# Substitutions in a minibinder against a DUF4325 domain-containing protein

The target is a DUF4325 domain-containing protein from Hyphomicrobiales.

Target sequence: MLSIANDYSASPAGRYPADGPFNGERFRDQVLAPALRDAISKKQKLVVDLDGAFSYSSSFLEEAFGGLVRTGLFSPREITDHLELRSNDPIYASFVKDAKSYLRDALKAAAH

Starting binder sequence: MTPEEKFAKAVVKAFKRALHEVGFNKDEALDVIEEQLYNQVKGLTPEQATKLSQMLILGFMGDEGMSGKDIKKIMKLGKKYAKEELN

Folding the sequences together gives this model.
Amino acid sequence: MLSIANDYSASPAGRYPADGPFNGERFRDQVLAPALRDAISKKQKLVVDLDGAFSYSSSFLEEAFGGLVRTGLFSPREITDHLELRSNDPIYASFVKDAKSYLRDALKAAAH
Amino acid sequence: MTPEEKFAKAVVKAFKRALHEVGFNKDEALDVIEEQLYNQVKGLTPEQATKLSQMLILGFMGDEGMSGKDIKKIMKLGKKYAKEELN
């Protein structure tokens, strides 16, 4: 399980490095993609937990998850079979829903 | 008006005011946040609803590229004004 708040930052923000040190591009490339590759190699699911952060921005979530698809590092099937987004605290449910939407929209775009 | 609608309107009214005082006009964006709050605070405790509203507004201001100094001032004013609106 990968916790954004505990394993990356409790205050992730921004899309690109110019926006700050805990941006979505850095999370995607340095944390998320390596963890997903490891889970795929072990034929396991990577669970990404959104609980515990002080905030999430749309830019961060969209670059992390929509951007993951756009990198082309993983096939759509690898992502759908091995990546799972989660929250247990109700205040994060909408952020999980948004992140799933960014992922879904990017997967649809990749199919064309 | 439901308690969820009253909460969402009060928070957004407060933060529109706070943003204007610091020099920003983000009224249209805050109208979108009002819709999000209304739909998402159902079933939350008042404490959870307050935390969610702060998370949404912080995320918005970060995406707008506002300085940390401006964000701190807006949050302080907005929390004060929201308390006034809800009491």

All structures and binding effects here are computed estimates, which only experiments could confirm.

## 1. T45N

Binder T45 lies in a loop and makes no lasting contact with the target. Would T45N likely compromise the binder's hold? Yes, the predicted hold weakens, so the starting design remains the parent sequence. Asparagine makes no steady contact either, leaving the decline unexplained.

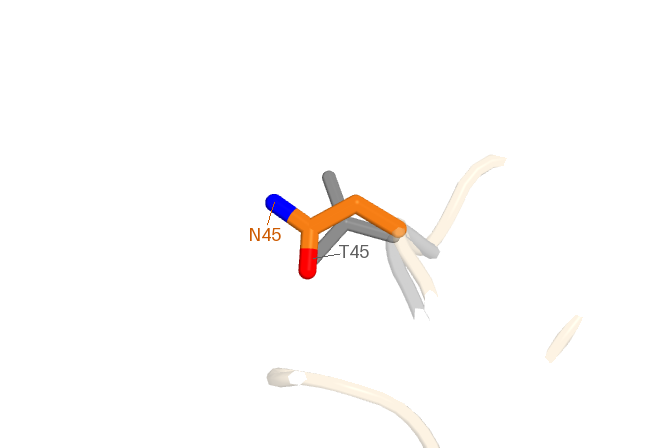
T45N, with the old side chain gray and the new one orange; target residues, blue in close-ups, are too distant to appear here. Dashes in these pictures mark polar contacts in a single prediction; the text counts only contacts that most of the models share.

## 2. K51G

In binder helix 3, K51 rests against target I91. Would K51G hurt how the binder sticks? Yes, it's predicted to hurt badly, and no reliable bound arrangement emerges. Glycine probably removes useful packing while loosening the helix.

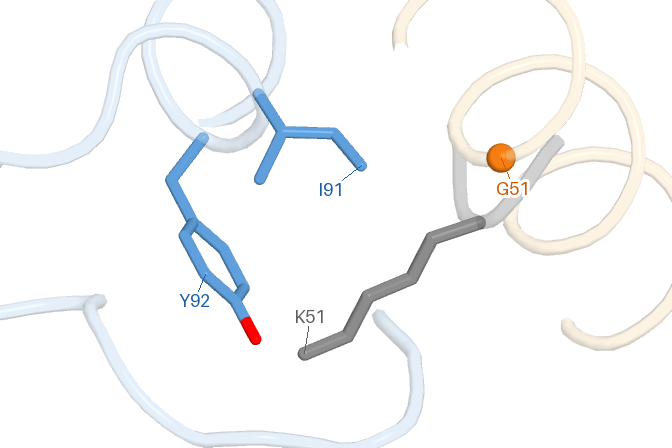
K51G, shown with target I91 and Y92.

## 3. D63N

Binder D63, in helix 3, touches and hydrogen-bonds to target S57 and S59, and also bonds to the target backbone at S58 and S59. Is binding impaired by D63N? Yes, severely in the prediction, with the binder's placement now uncertain. Asparagine is similar in size but neutral, which suggests that these hydroxyl and backbone groups prefer a charged acceptor.

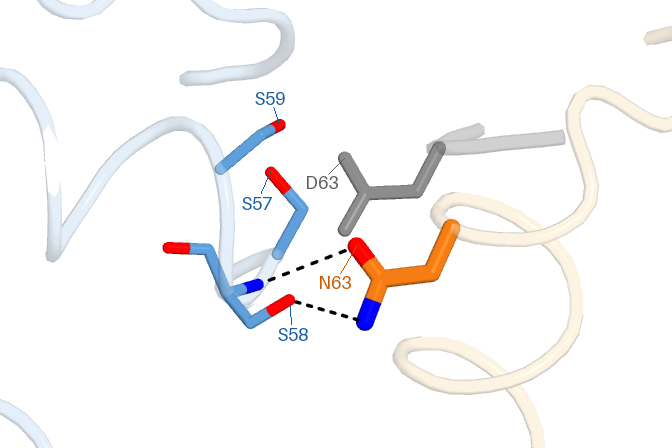
D63N, shown with target S57, S58 and S59.

## 4. L44Y

Binder loop residue L44 leans on target P90. If you tried L44Y, what would you anticipate for binding? Essentially no predicted change, and the parent sequence stays.

Tyrosine hydrogen-bonds to the target's P90 backbone and meets its I91, while the binder's M55 backbone gains a hydrogen bond to target S55. Losses may offset these gains: binder Q40 gives up its hydrogen bond to target S94, and binder Q48 leaves target I91.

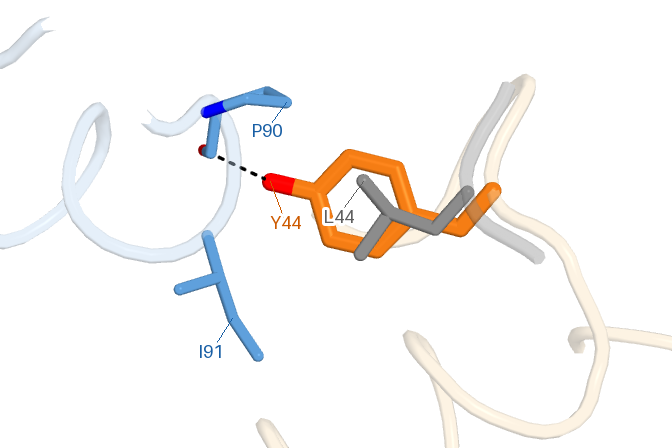
L44Y, shown with target P90 and I91.

## 5. L58P

L58, in binder helix 3, sits against target S55. Is L58P likely to weaken the binder's grip? Yes, the predicted grip is far weaker, with no dependable fit. Proline lacks the backbone hydrogen that a helix uses for bonding, so it may distort this one.

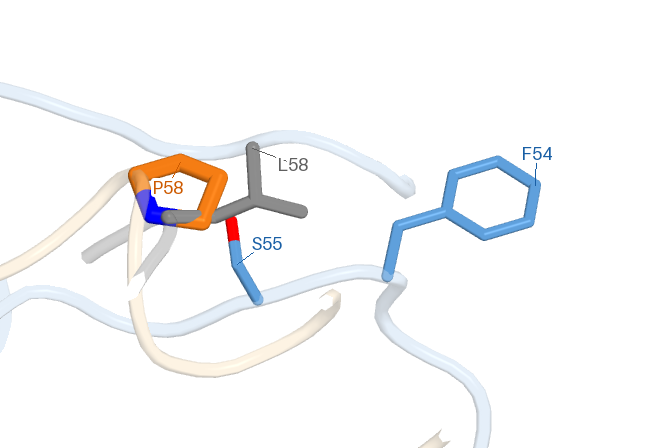
L58P, laid onto the parent sequence's pose, with target F54 and S55.

## 6. L58A

This step shortens the same leucine beside target S55. Would L58A hurt the binder's attachment? Yes, it's expected to hurt, and the bound position is again unclear. Alanine suits helices, so the likely cost is lost reach toward the target loop.

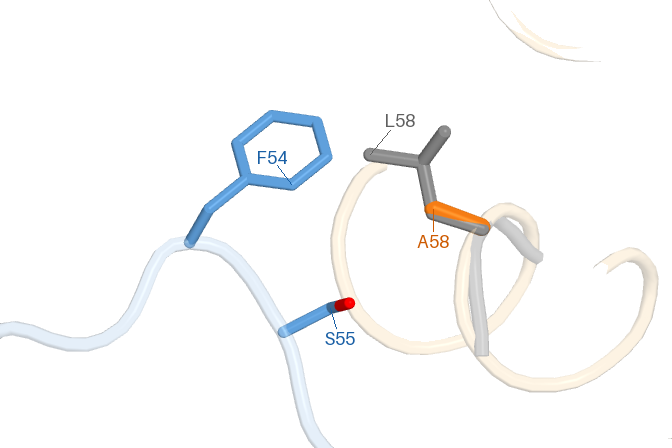
L58A, shown with target F54 and S55.

## 7. M55Y

M55, in binder helix 3, nestles among target S55, I91, Y92 and F95. Does M55Y impair binding? Yes, predicted binding falls sharply, and no convincing complex emerges. A rigid ring may be too bulky for a space that flexible methionine can follow.

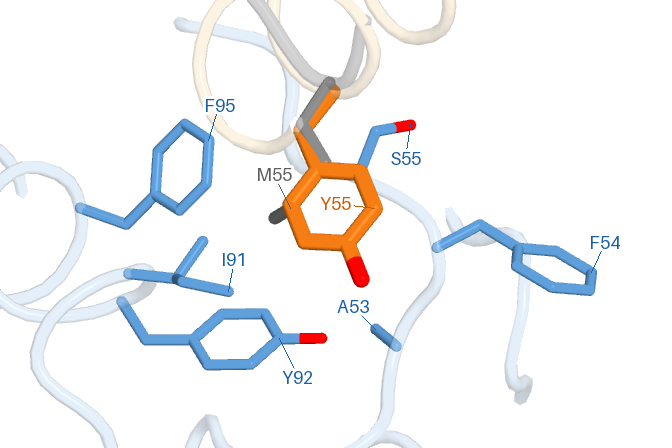
M55Y, shown with target A53, F54, S55, I91, Y92 and F95.

## 8. Q48V

Early in binder helix 3, Q48 lies against target I91. What would you expect from Q48V? A large predicted decline, leaving the binder's placement in doubt. Valine is shorter, nonpolar and branched near the backbone, any of which could suit this helical site poorly.

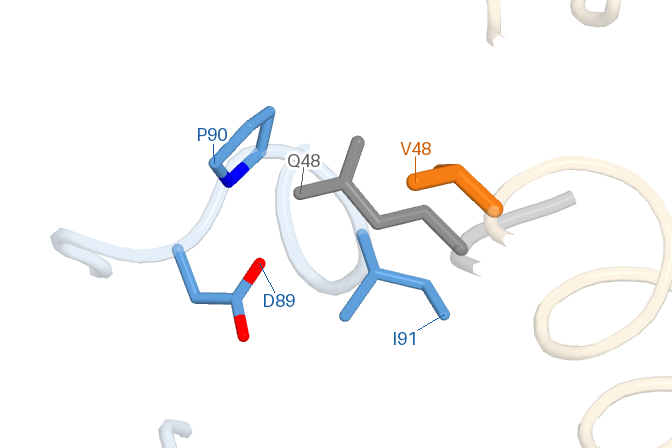
Q48V, shown with target D89, P90 and I91.

## 9. Q48M

Methionine is unbranched and closer in length to the binder glutamine touching target I91. Would Q48M likely compromise the hold? Yes, the computed hold loosens, and no trustworthy arrangement appears. Length alone seems insufficient, so glutamine's polar amide may matter.

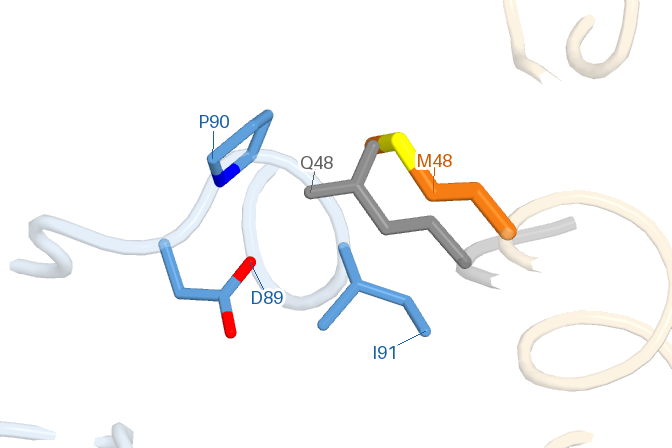
Q48M, shown with target D89, P90 and I91.

## 10. L58H

Return to binder L58 and its contact with target S55. Would L58H hurt how the binder sticks? No, it's predicted to help, and this variant becomes the parent sequence.

Histidine lies against both F54 and S55 of the target and hydrogen-bonds to that serine. Its polar ring plausibly supplies a combination of packing and bonding that leucine, alanine and proline cannot.

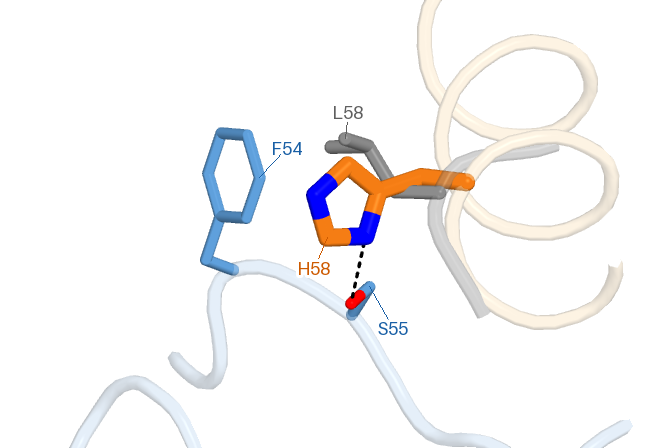
L58H, shown with target F54 and S55.

## 11. Q48M with H58

In the new parent sequence, Q48 still touches target I91. Is binding impaired by Q48M here? Yes, the modelled impairment is large. Methionine only grazes target P90 and I91, and binder L44 loses its contact with P90. Glutamine may therefore help seat the neighboring binder loop.

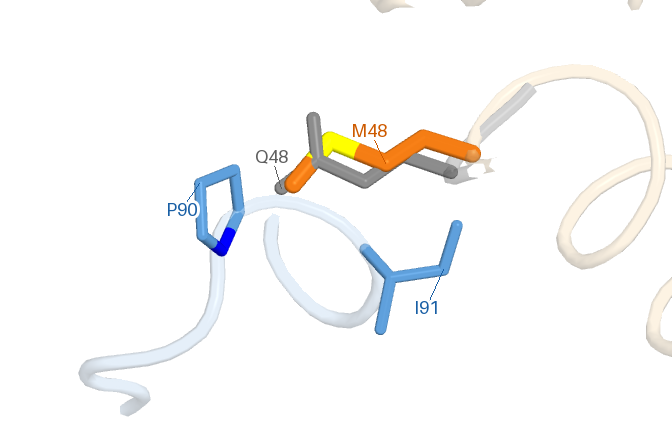
Q48M, shown with target P90 and I91.

## 12. G62V

G62, in binder helix 3, has no consistent target contact. If you tried G62V, what outcome would you anticipate? A large improvement in predicted binding, and V62 joins H58 in the parent sequence.

Valine reaches target S57, and binder L52 gains contact with target I91, although binder Q40 loses its hydrogen bond to target S94. The added side chain probably fills a gap, and replacing glycine may also steady the helix.

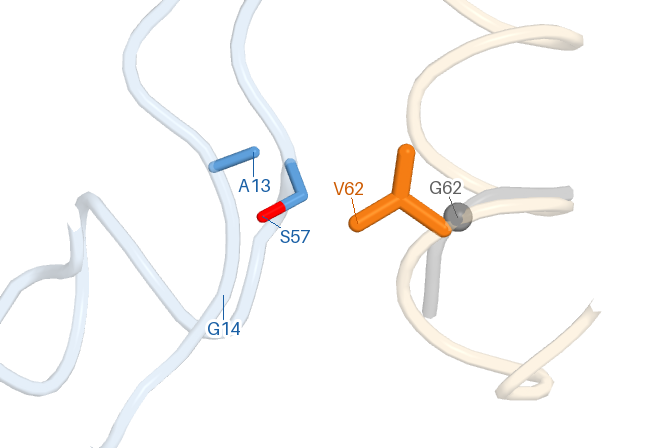
G62V, shown with target A13, G14 and S57.

## 13. G59L

One helical turn earlier, binder G59 just brushes target S55, Y56 and S57. Would G59L be likely to loosen the hold? Yes, the predicted loss is severe, with no credible bound arrangement. The helix may pass too close to the target loop to admit leucine.

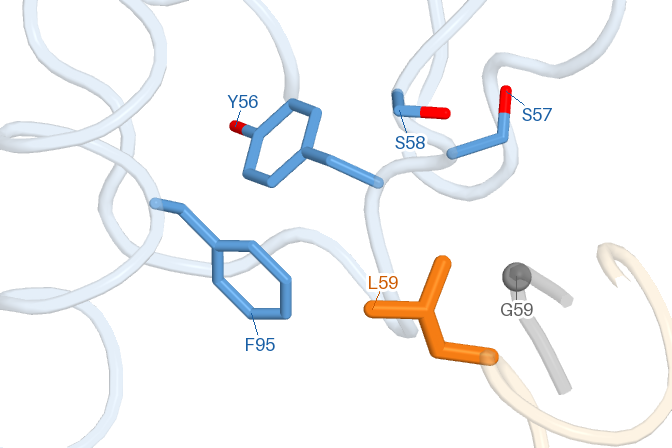
G59L, shown with target Y56, S57, S58 and F95.

## 14. G59Y

This substitution puts a ring and a hydroxyl where that glycine skims the target loop. Would G59Y hurt attachment? Yes, it's predicted to hurt greatly, again leaving placement unresolved. Two chemically different large residues fare alike, which points to a lack of room.

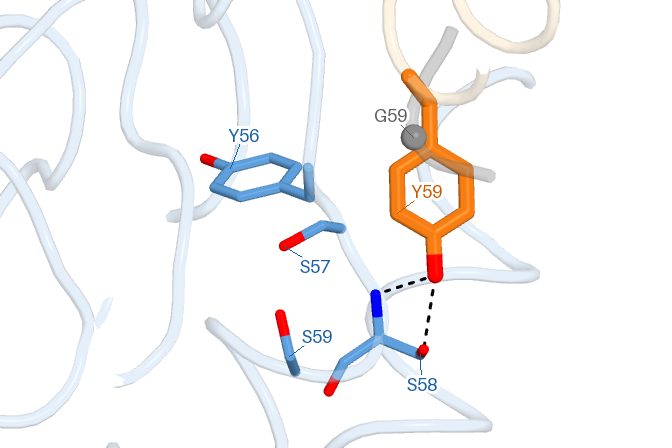
G59Y, shown with target Y56, S57, S58 and S59.

## 15. Q48V with H58 and V62

Binder Q48 continues to rest on target I91. Does Q48V impair binding in this parent sequence? Yes, computed binding is much poorer.

Valine keeps the I91 contact, and binder Q40 regains its hydrogen bond to target S94. However, binder L44 parts from target P90, and binder L52 from target I91. As with methionine, the cost seems to involve the surrounding packing.

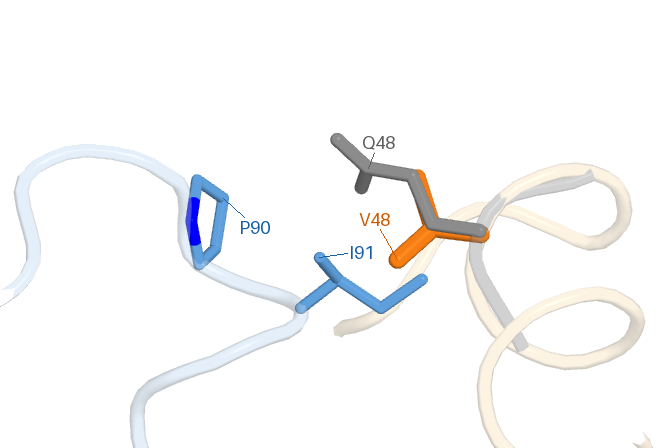
Q48V, shown with target P90 and I91.

## 16. L56R

L56, in binder helix 3, presses against target F95. What would you anticipate from L56R? A predicted improvement in binding, and R56 is carried into the parent sequence.

Arginine retains the F95 contact, hydrogen-bonds to the side chain and backbone of target S94, and forms a salt bridge with target D98. Its hydrocarbon stem apparently does leucine's job while its charged tip reaches polar partners on the same target helix.

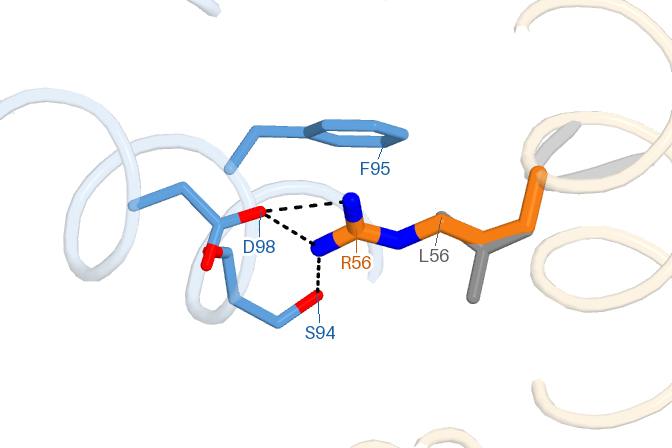
L56R, shown with target S94, F95 and D98.

## 17. P3K

P3, in binder helix 1, has no stable contact with the target. Would P3K likely compromise the hold? Unlikely; the predicted hold stays about the same, and the substitution is not kept. Lysine finds no steady partner either, consistent with a site away from the interface.

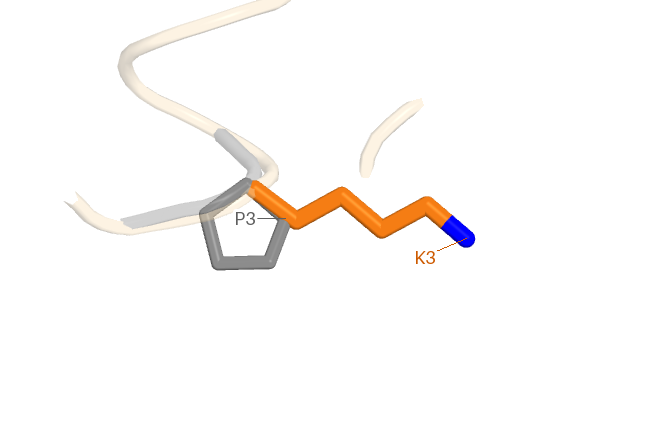
P3K, with no target residue near enough to draw.

## 18. M55E

Binder M55 still sits among target S55, I91, Y92 and F95. Would M55E hurt how the binder sticks? Yes, it's predicted to hurt, so methionine stays.

Glutamate touches target F54, S55 and Y92 and hydrogen-bonds to Y92, but no longer meets I91 or F95. The new bond probably cannot repay the lost packing and the cost of placing a charge in nonpolar surroundings.

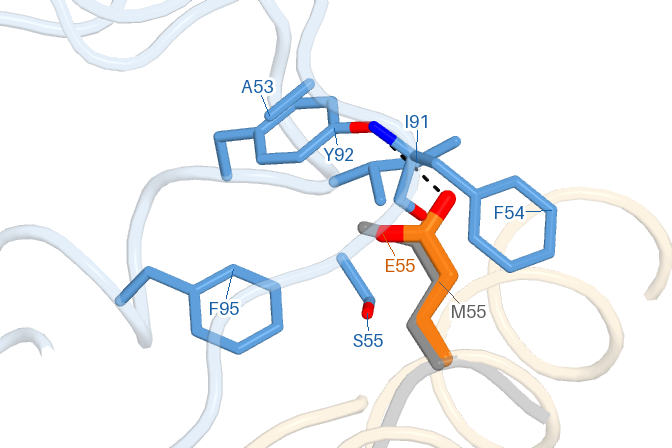
M55E, shown with target A53, F54, S55, I91, Y92 and F95.

## What does this target want from a binder?

The best design overall carries L56R/H58's companion substitutions together as L56R/L58H/G62V, and its predicted binding ranks far above the start, with a confidently modelled interface.

Final binder sequence: MTPEEKFAKAVVKAFKRALHEVGFNKDEALDVIEEQLYNQVKGLTPEQATKLSQMRIHGFMVDEGMSGKDIKKIMKLGKKYAKEELN

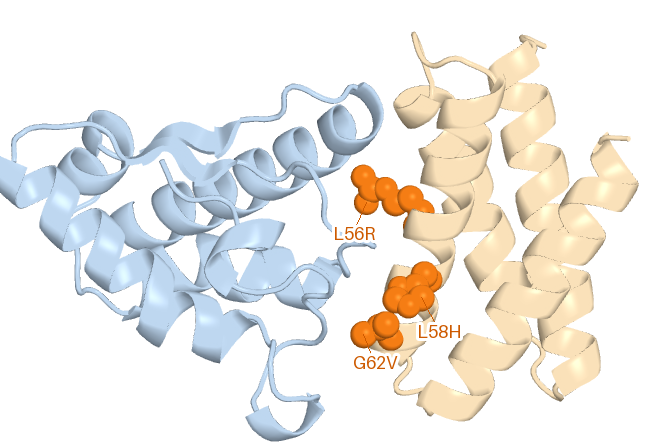
The whole final complex, with the target pale blue, the binder pale orange and side chains that differ from the start as orange spheres.

The predictions favor an interface carried mainly by binder helix 3. Against the target's I91, Y92 and F95 patch, they favor flexible, nonpolar methionine at binder position 55, alongside L52. They also favor keeping binder Q48 and K51 against target I91, while loop position 44 accepts leucine or tyrosine.

Around that patch, the preferred side chains combine packing with polar bonds: binder R56 spans target S94, F95 and D98, binder H58 meets target F54 and S55, and negatively charged binder D63 engages target S57 through S59. Compact, nonpolar binder V62 rests against target A13 and S57 in the final model.

In the binder, the predictions argue against valine or methionine at 48, glycine at 51, tyrosine or glutamate at 55, proline or alanine at 58, and a neutral amide at 63. They also treat nearby glycines differently, favoring added bulk at 62 but keeping 59 small.